The target was a helix-turn-helix type 11 domain-containing protein from Enterobacteriaceae.

Target sequence: MMDSLKKRIIACIKENQPVTTDTIHQKLNVSRNSVRTELAKLRELGAIHSQVAIGHFASQEDFNLWLENGGREYMTARGAAGNKRSQEMRRRAGTVRQKIANTLRKYGPLSGKEIADMMSVTYQRIASQICEMVRLNQLVKHGKSGSYLYTAVGDAEVFPADEVTQEDIELPEMPTNIPDIFTQCRNSEAMKRVLSFYGRAV

Starting minibinder: SEALADLSDFLQQELGLSPENAAEVVEKASGAPEKLLEALIDVADKEEMGLSEGELIDYGAQALEKIFPDDQDKFEEVFDEMMDA

A model of the two together, with the target as the first chain:
């Protein structure tokens, strides 16, 4: 059983890569949890490669081939175009981070609410950026719960606003199955279906 | 509640979650708002959204704002718990 299910999963991946856990579960008619468990074992053994947001590949080499045959462009576009508001939010985040750092350099240690007050915004609008800047070592958090103060790490580095200039990047069709990359999967039909689905009135 | 309806709309319209996955996040958030980020990570994984950790935290904060739009003290309390969970 274990060997049989692992072989079925690997065969499914080879035929359909990149393929999601959901698709494997559906194609093999095996419970989602069983598939997840076996995929975790296969990843640990190095028998497959799993790429976040994309799916599973039969090997690192197959993933690399996918990258060279449209996958790199797809991943770039998906990160920017999977949600137009998400892209604009990332641009605004760069500006917000610059303002947070400048405020702290000018006024010294401040609480998150004090930073927000100096910027004339609500704390809700910057809390995630403060948290992220601490995670990225761009701010230092001092003190204890309920009384955190923040300082900017000692540079004036401008946080890059990624240039998301492919105007309204449309969702590209995900390149399918690595062995059939040579088929040059048509982009437009799947994209039209996605756009039609998300454009429907609620 | 009105806040939970706003959250559901945000999840479906801004993140593009399926109605079923949006409902899952709303259900978890209604009982334990500090679990909102955990729920969001789970459904984002199910939908293969490819969000970075920073994007997930940012969407988590936006979702939490729908629950506590006017109460900065409560928002901060829950947000800190959410990041610790």
């Amino acid at each position: 059983m274990m060997d049989s299910l692992k072989k079925r999963i690997i065969a499914c991946i080879k035929e359909n890569q990149p393929v999601t856990t959901d698709t494997i579960h559906q194609k093999l008619n095996v419970s989602r949890n069983s598939v997840r468990t076996e995929l975790a074992k296969l990843r640990e053994l190095g028998a497959i490669h799993s790429q976040v947001a994309i799916g599973h590949f039969a090997s690192q080499e197959d993933f690399n081939l996918w990258l060279e045959n449209g996958g790199r462009e797809y991943m770039t576009a998906r990160g920017a175009a999977g949600n137009k508001r998400s892209q604009e939010m990332r641009r605004r985040a760069g500006t917000v981070r610059q303002k947070i750092a400048n405020t702290l350099r000018k006024y010294g240690p401040l609480s998150g609410k004090e930073i927000a007050d100096m910027m004339s915004v609500t704390y809700q609008r910057i809390a995630s950026q403060i948290c992220e800047m601490v995670r990225l070592n761009q701010l230092v958090k001092h003190g204890k719960s309920g009384s955190y103060l923040y300082t900017a790490v000692g540079d004036a580095e401008v946080f890059p606003a990624d240039e998301v200039t492919q105007e309204d990047i449309e969702l590209p069709e995900m390149p399918t199955n690595i062995p059939d990359i040579f088929t040059q999967c048509r982009n437009s039909e799947a994209m039209k279906r996605v756009l039609s689905f998300y454009g429907r009135a609620v | 509640s009105e806040a939970l309806a706003d959250l559901s709309d945000f999840l479906q319209q801004e993140l593009g979650l399926s109605p079923e996955n949006a409902a899952e996040v709303v259900e978890k958030a209604s009982g334990a708002p500090e679990k909102l980020l955990e729920a969001l990570i789970d459904v984002a994984d199910k939908e293969e959204m490819g969000l970075s950790e920073g994007e997930l935290i940012d969407y988590g904060a936006q979702a939490l704002e729908k629950i506590f739009p006017d109460d900065q003290d409560k928002f901060e309390e829950v947000f800190d718990e959410m990041m610790d969970a």

All structures and effects on binding described here were predicted by computation, and none was measured in an experiment.

The first variant took the starting design as its template and changed binder Gln72 to Glu. In helix 5, the glutamine had rested against target Thr122 and hydrogen-bonded to the backbone of Tyr123. The mutation was expected to make little difference, and the template stayed. In a shifted pose, the glutamate kept the backbone bond and leaned on target Tyr123 instead, apparently an even trade.

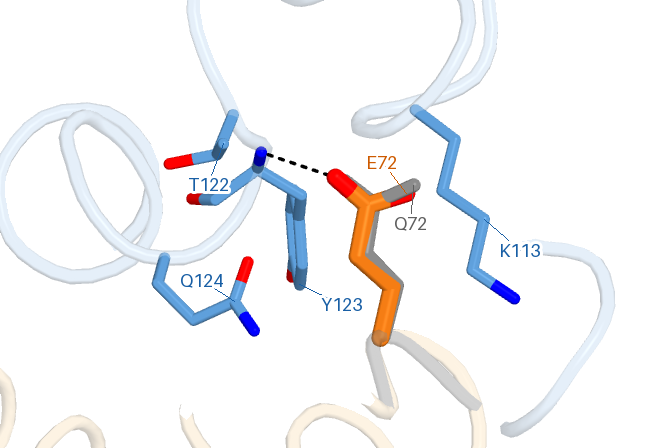
Gln72 to Glu, with the old side chain in gray, the new one in orange, and target Lys113, Thr122, Tyr123 and Gln124 in blue. Only one of the repeated predictions is pictured each time, with dashes for its possible hydrogen bonds; the text counts only contacts that most of the models share.

Two mutations in the same helix came together, Asp73 to Tyr and Glu76 to Val. Both acids had formed salt bridges with target Lys113, and Glu76 also lay against target Tyr123. The pair was expected to hurt badly and was dropped. The binder could no longer be placed reliably, plausibly because the lysine had lost its acidic partners.

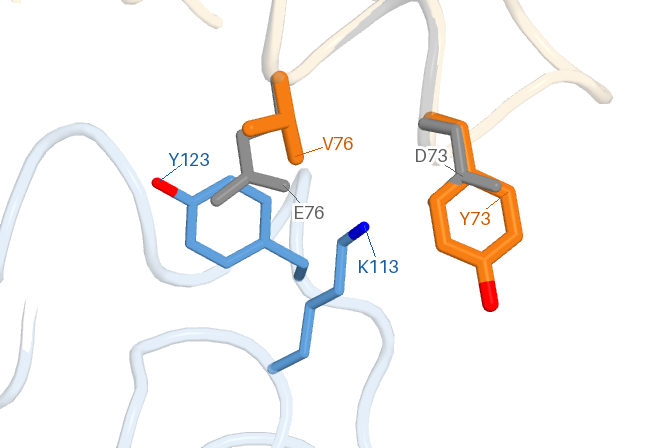
Asp73 to Tyr and Glu76 to Val, overlaid on the template's pose beside target Lys113 and Tyr123.

Binder Gln72 to Ile revisited the glutamine that met target Thr122 and the Tyr123 backbone. No real change in binding was expected, so it was not kept. Isoleucine, whose side chain cannot hydrogen-bond, packed against target Lys113 and Tyr123. Binder Glu65 gained a salt bridge to target Arg125, while binder Phe68 lost its backbone bond to target Gln124, and these changes may have cancelled out.

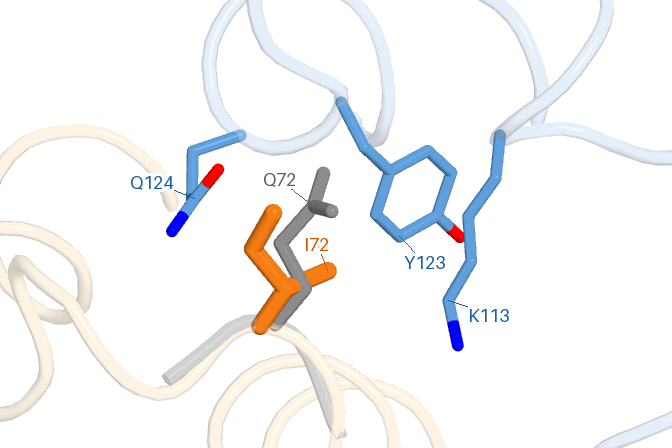
Gln72 to Ile, with target Lys113, Tyr123 and Gln124.

In a binder loop, Glu48 to Arg was paired with Gly50 to Ala. Neither original residue had a consistent contact with the target. The variant was expected neither to help nor to hurt, and was set aside. The pose moved, but the new residues found no lasting partners, which probably explained why even a charge reversal was tolerated.

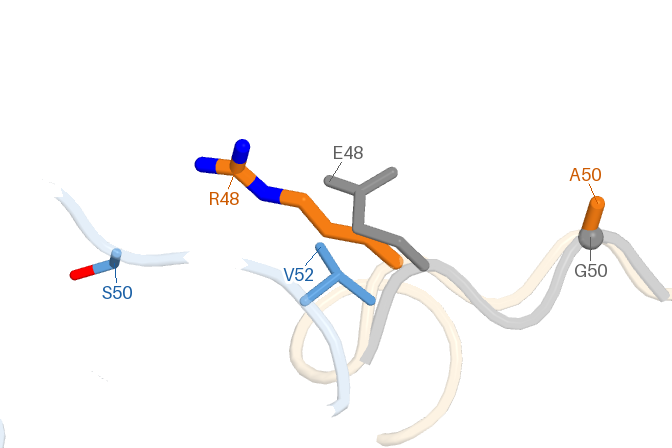
Glu48 to Arg and Gly50 to Ala, with target Ser50 and Val52.

Glu48 to Gln then changed that unengaged loop glutamate alone. Its expected effect was also neutral, leaving the template as it was. The glutamine made no steady contact, and although the bridge from binder Glu65 to target Arg125 appeared again, it brought no evident benefit.

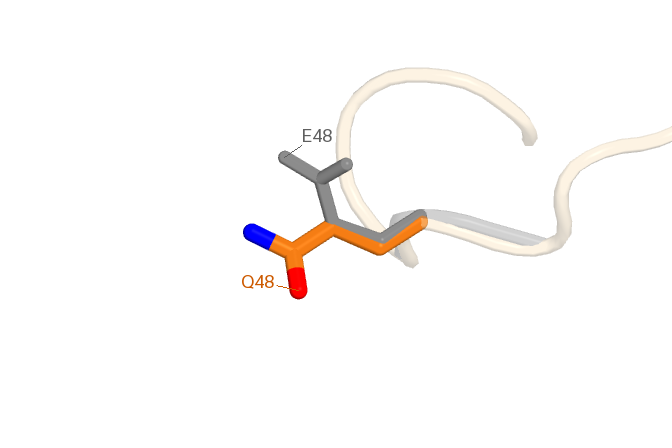
Glu48 to Gln, with no target residue near enough to draw.

The next variant lengthened two binder acids, Asp58 to Glu in helix 4 and Asp80 to Glu in helix 5. Asp58 had packed against target Met89 and hydrogen-bonded to Ser128, while Asp80 only grazed target Tyr148. Together they were expected to help, and this became the template. Glu58 kept those contacts and added a hydrogen bond to target Gln129. Glu80 bonded to target Ser145 and the Gly146 backbone and lay against Tyr148, and binder Glu65 bridged to target Arg125. An extra methylene probably let each acid reach further partners, though neither mutation was tested alone.

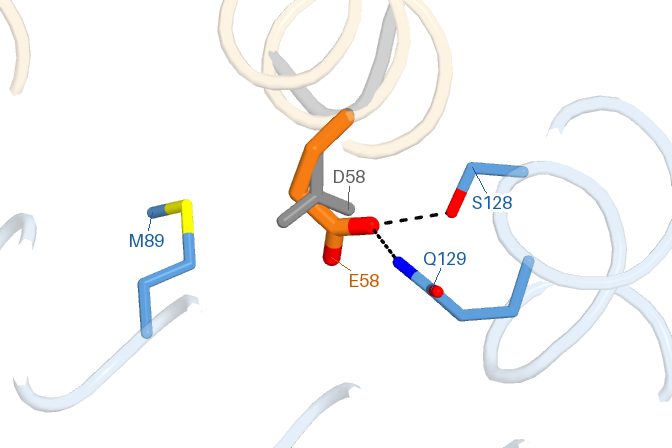
Asp58 to Glu, with target Met89, Ser128 and Gln129.

On this template, Glu47 to Leu in helix 3 came with Asp71 to Thr in a loop. The old residues had only brushed target Val52 and Gln124, respectively. This variant was expected to hurt severely and was discarded. No dependable pose emerged, and such faint original contacts did not explain the loss.

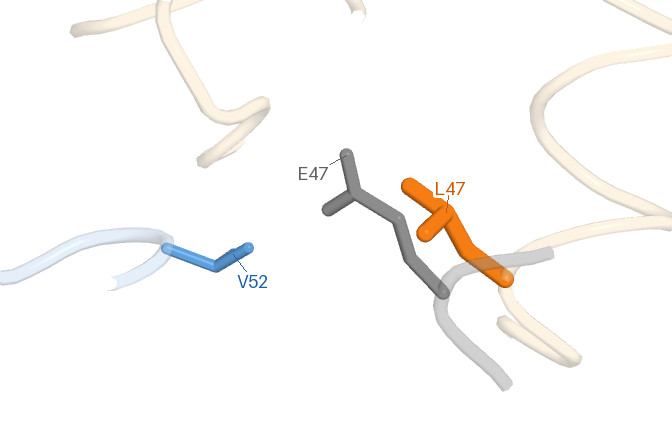
Glu47 to Leu, overlaid on the template's pose near target Val52.

Binder Glu58 to Ala was combined with Phe79 to Ser. The glutamate had engaged target Met89, Ser128 and Gln129, and the phenylalanine in helix 5 had covered target Ala127 and Cys131. The combination was expected to hurt greatly, so the template stood. The binding mode became uncertain. Removing hydrogen bonds and hydrophobic packing at once was the likely cause, but their shares could not be separated.

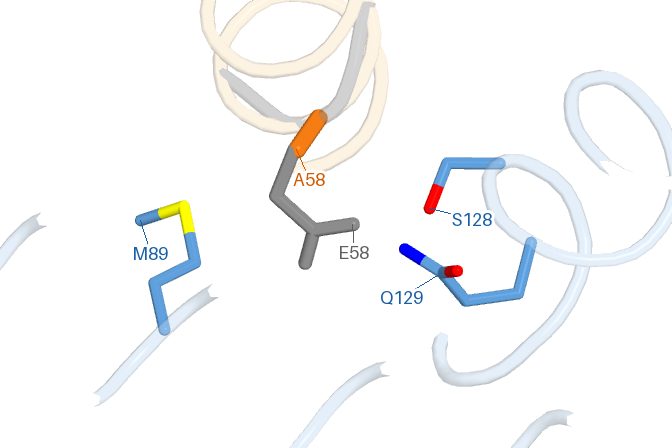
Glu58 to Ala, overlaid on the template's pose with target Met89, Ser128 and Gln129.

Gln72 to Glu was then tried on the updated template, where the glutamine lay against target Tyr123 and bonded to its backbone. Again binding was expected to stay about level, and the mutation was not adopted. Glutamate preserved both interactions and also touched target Gln124, suggesting that amide and acid served equally well here.

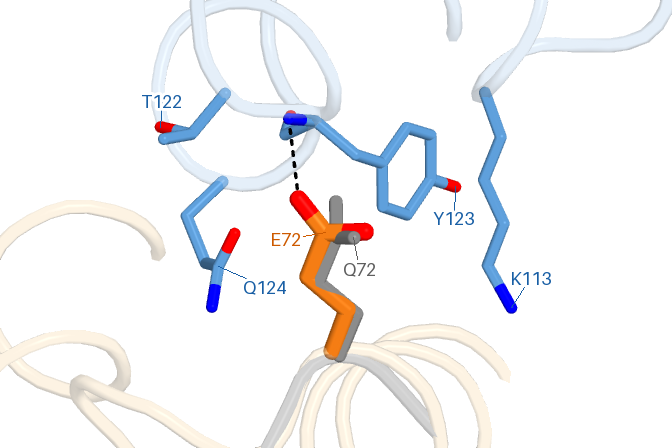
Gln72 to Glu, with target Lys113, Thr122, Tyr123 and Gln124.

Another variant joined binder Glu55 to Gln with Glu76 to Tyr. Glu55, in helix 4, had formed a salt bridge with target Arg90, and Glu76 with target Lys113 alongside Tyr123. These mutations were expected to hurt a great deal and were not retained. The complex could not be modelled with confidence, perhaps because charge pairing was removed on both helices, or because the tyrosine fitted poorly.

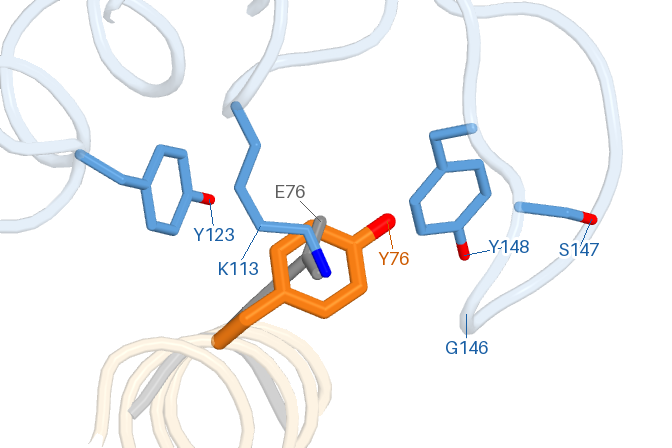
Glu76 to Tyr, overlaid on the template's pose near target Lys113, Tyr123 and Tyr148.

Glu53 to Lys and Asp71 to Lys reversed two binder charges. From helix 4, Glu53 had lain along target Arg135 in a salt bridge, whereas Asp71 just reached target Gln124. Expected to hurt heavily, the variant was rejected. It had no convincing pose. Repulsion between Lys53 and the target arginine was a reasonable suspect, though Asp71 had also been replaced in an earlier damaging pair.

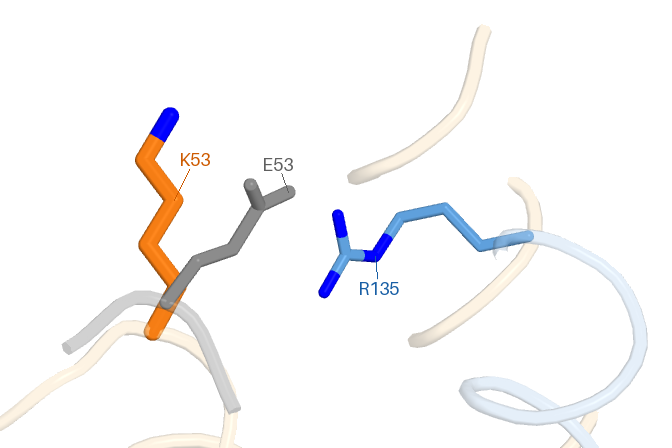
Glu53 to Lys, overlaid on the template's pose beside target Arg135.

Binder Glu76 to Gln took the charge off the residue that bridged to target Lys113 and rested on Tyr123. This was expected to be roughly neutral, and the template kept its glutamate. The glutamine packed against both partners and hydrogen-bonded to the lysine, while the pose shifted and binder Lys46 came near the like-charged target Arg32. A polar side chain of similar shape therefore seemed sufficient, at least with binder Asp73 still present.

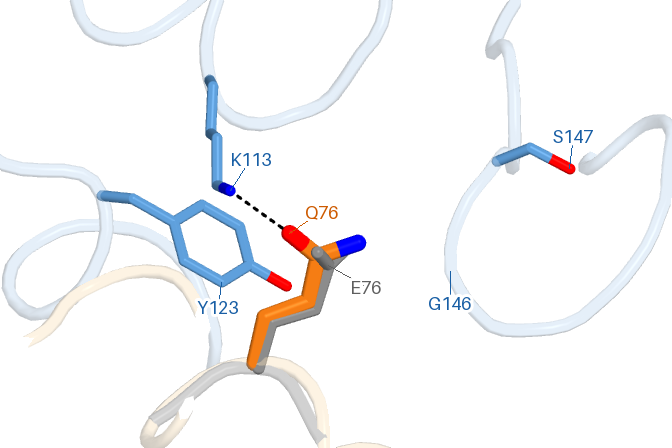
Glu76 to Gln, with target Lys113, Tyr123, Gly146 and Ser147.

Gly54 to Asn added a side chain where the binder's helix 4 skimmed target Glu132 and Arg135. Little effect on binding was expected, and the glycine stayed. The asparagine settled against target Glu132 and binder Phe79 reached target Ser128, but binder Glu65 lost its bridge to target Arg125, possibly offsetting the added packing.

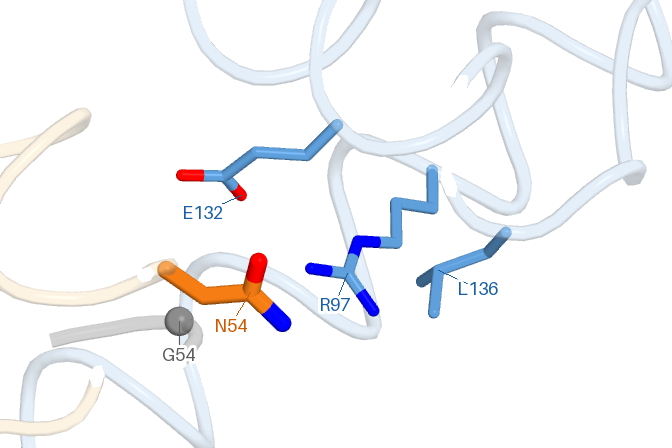
Gly54 to Asn, with target Arg97, Glu132 and Leu136.

Binder Gln12 to Lys was tested with Glu80 to Asn. Gln12, in helix 1, had no regular partner, while Glu80 held the target loop at Ser145, Gly146 and Tyr148. The pair was expected to leave binding much the same and was not carried forward. Lys12 grazed target Leu171, and Asn80 let go of the loop. That hinted that the loop contacts were dispensable, although the accompanying mutation clouded the comparison.

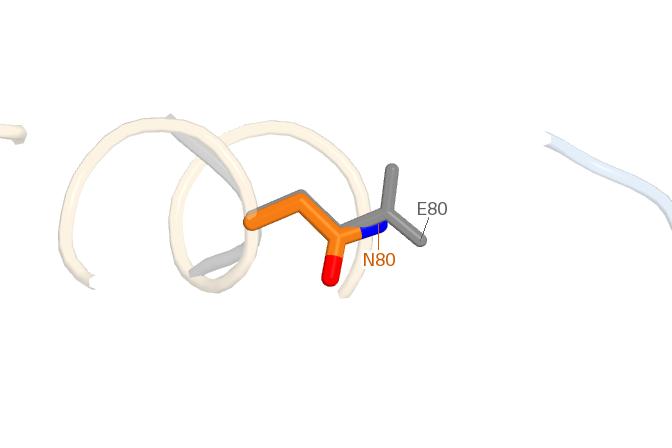
Glu80 to Asn, with no target residue close enough to show.

Binder Glu20 to Arg came next, together with Glu76 to Phe. Glu20, in helix 2, had made no persistent contact, and Glu76 had met target Lys113 and Tyr123. The variant was expected to hurt sharply, and the template was unchanged. No reliable pose was found. Phenylalanine, like valine and tyrosine, probably could not engage the lysine as glutamate or glutamine did, but each of those three had come with another mutation.

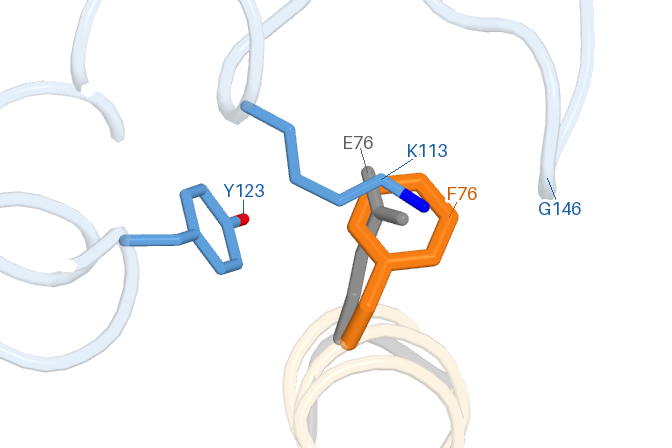
Glu76 to Phe, overlaid on the template's pose with target Lys113, Tyr123 and Gly146.

In the binder's helix 4, Glu53 to Ile was paired with Ile57 to Lys. The glutamate had bridged to target Arg135, and the isoleucine had sat against target Ser128. This too was expected to hurt badly and was abandoned. The binder's placement became doubtful, perhaps from losing the salt bridge, from putting a charge in a packing position, or from both.

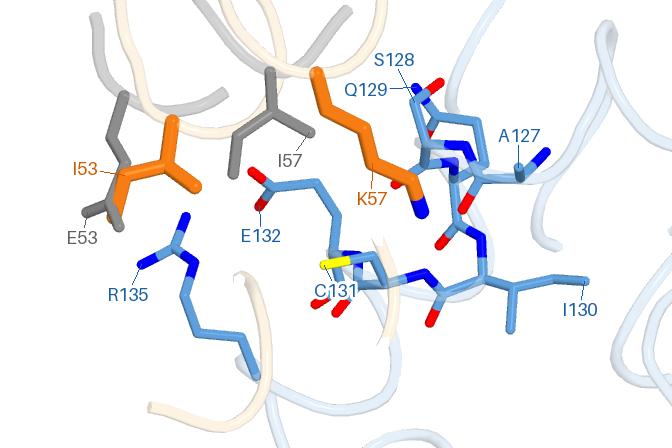
Glu53 to Ile and Ile57 to Lys, overlaid on the template's pose along target Ala127 through Glu132 and Arg135.

Glu20 to Asp shortened the binder's helix 2 acid, which had lacked a steady partner. The mutation was expected to help, and it entered the template. Asp20 nestled against target Thr21, hydrogen-bonding to both its side chain and its backbone, and binder Glu27 gained a salt bridge to target Arg36. The shorter, less flexible side chain probably held its carboxylate where the threonine could reach it.

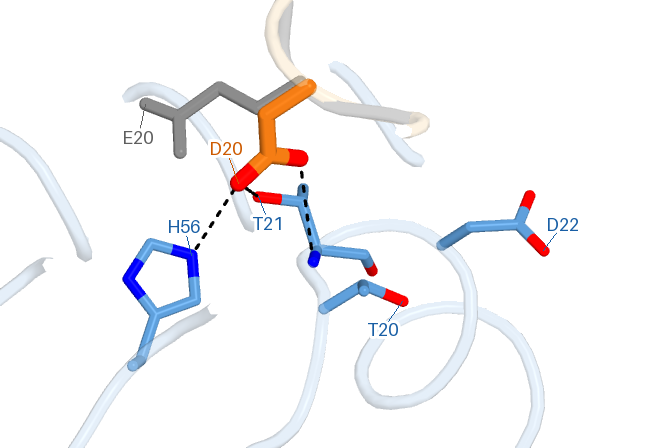
Glu20 to Asp, with target Thr20, Thr21, Asp22 and His56.

Binder Leu15 to Met in helix 1 was combined with Lys46 to Arg in helix 3. The leucine's backbone had hydrogen-bonded to target Arg85, and the lysine had lightly touched target Val52. The pair was expected to help greatly and became the template. Yet Met15 only brushed target Arg85, and Arg46 remained at the fringe of target Val52. These contacts did not explain the gain, and neither mutation could be credited alone.

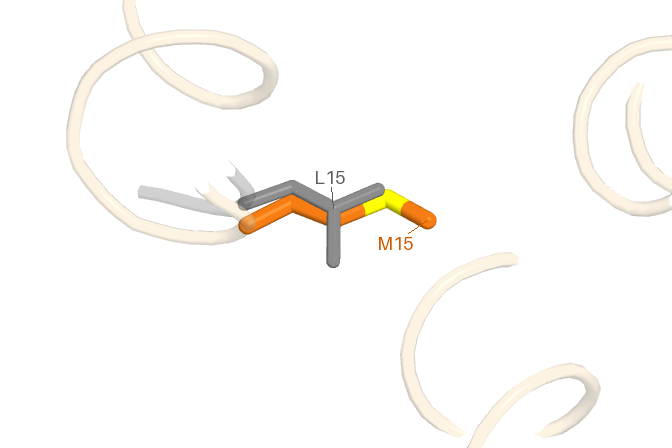
Leu15 to Met, with no target residue near enough to draw.

That variant was the best overall, predicted to bind far better than the starting design. It carried Leu15 to Met, Glu20 to Asp, Lys46 to Arg, Asp58 to Glu and Asp80 to Glu.

Final minibinder: SEALADLSDFLQQEMGLSPDNAAEVVEKASGAPEKLLEALIDVADREEMGLSEGELIEYGAQALEKIFPDDQDKFEEVFEEMMDA

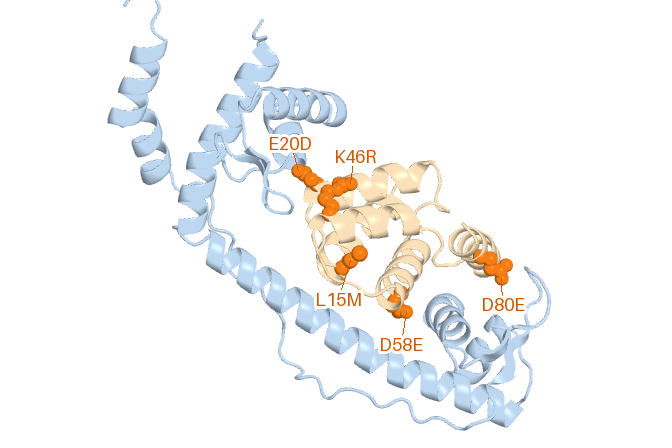
The whole final complex, with the target in pale blue, the binder in pale orange and the mutated side chains as orange spheres.

The predictions favored an acidic binder face, carried mainly by helices 4 and 5, against the target's basic residues. Binder Glu53 paired with target Arg135, Glu55 with target Arg90, and Asp73 and Glu76 with target Lys113, while binder Glu27 and Glu47 reached target Arg36 and Arg78. Hydrophobic packing came from binder Phe75, Phe79 and Met83 along the target helix from Tyr123 to Cys131, with binder Ile57 and Tyr59 against target Ser128 and Met89.

Side-chain length also counted. The models preferred aspartate at binder position 20, glutamates at 58 and 80 taken together, and, for unclear reasons, Met15 with Arg46. Binder positions 48 and 72 tolerated the changes tried, and 76 accepted glutamine. The changes to avoid, all seen only in pairs, were hydrophobic or aromatic residues at 76, lysine at 57, small residues at 58 and 79, and loss of the acids at 47, 53, 55, 71 or 73.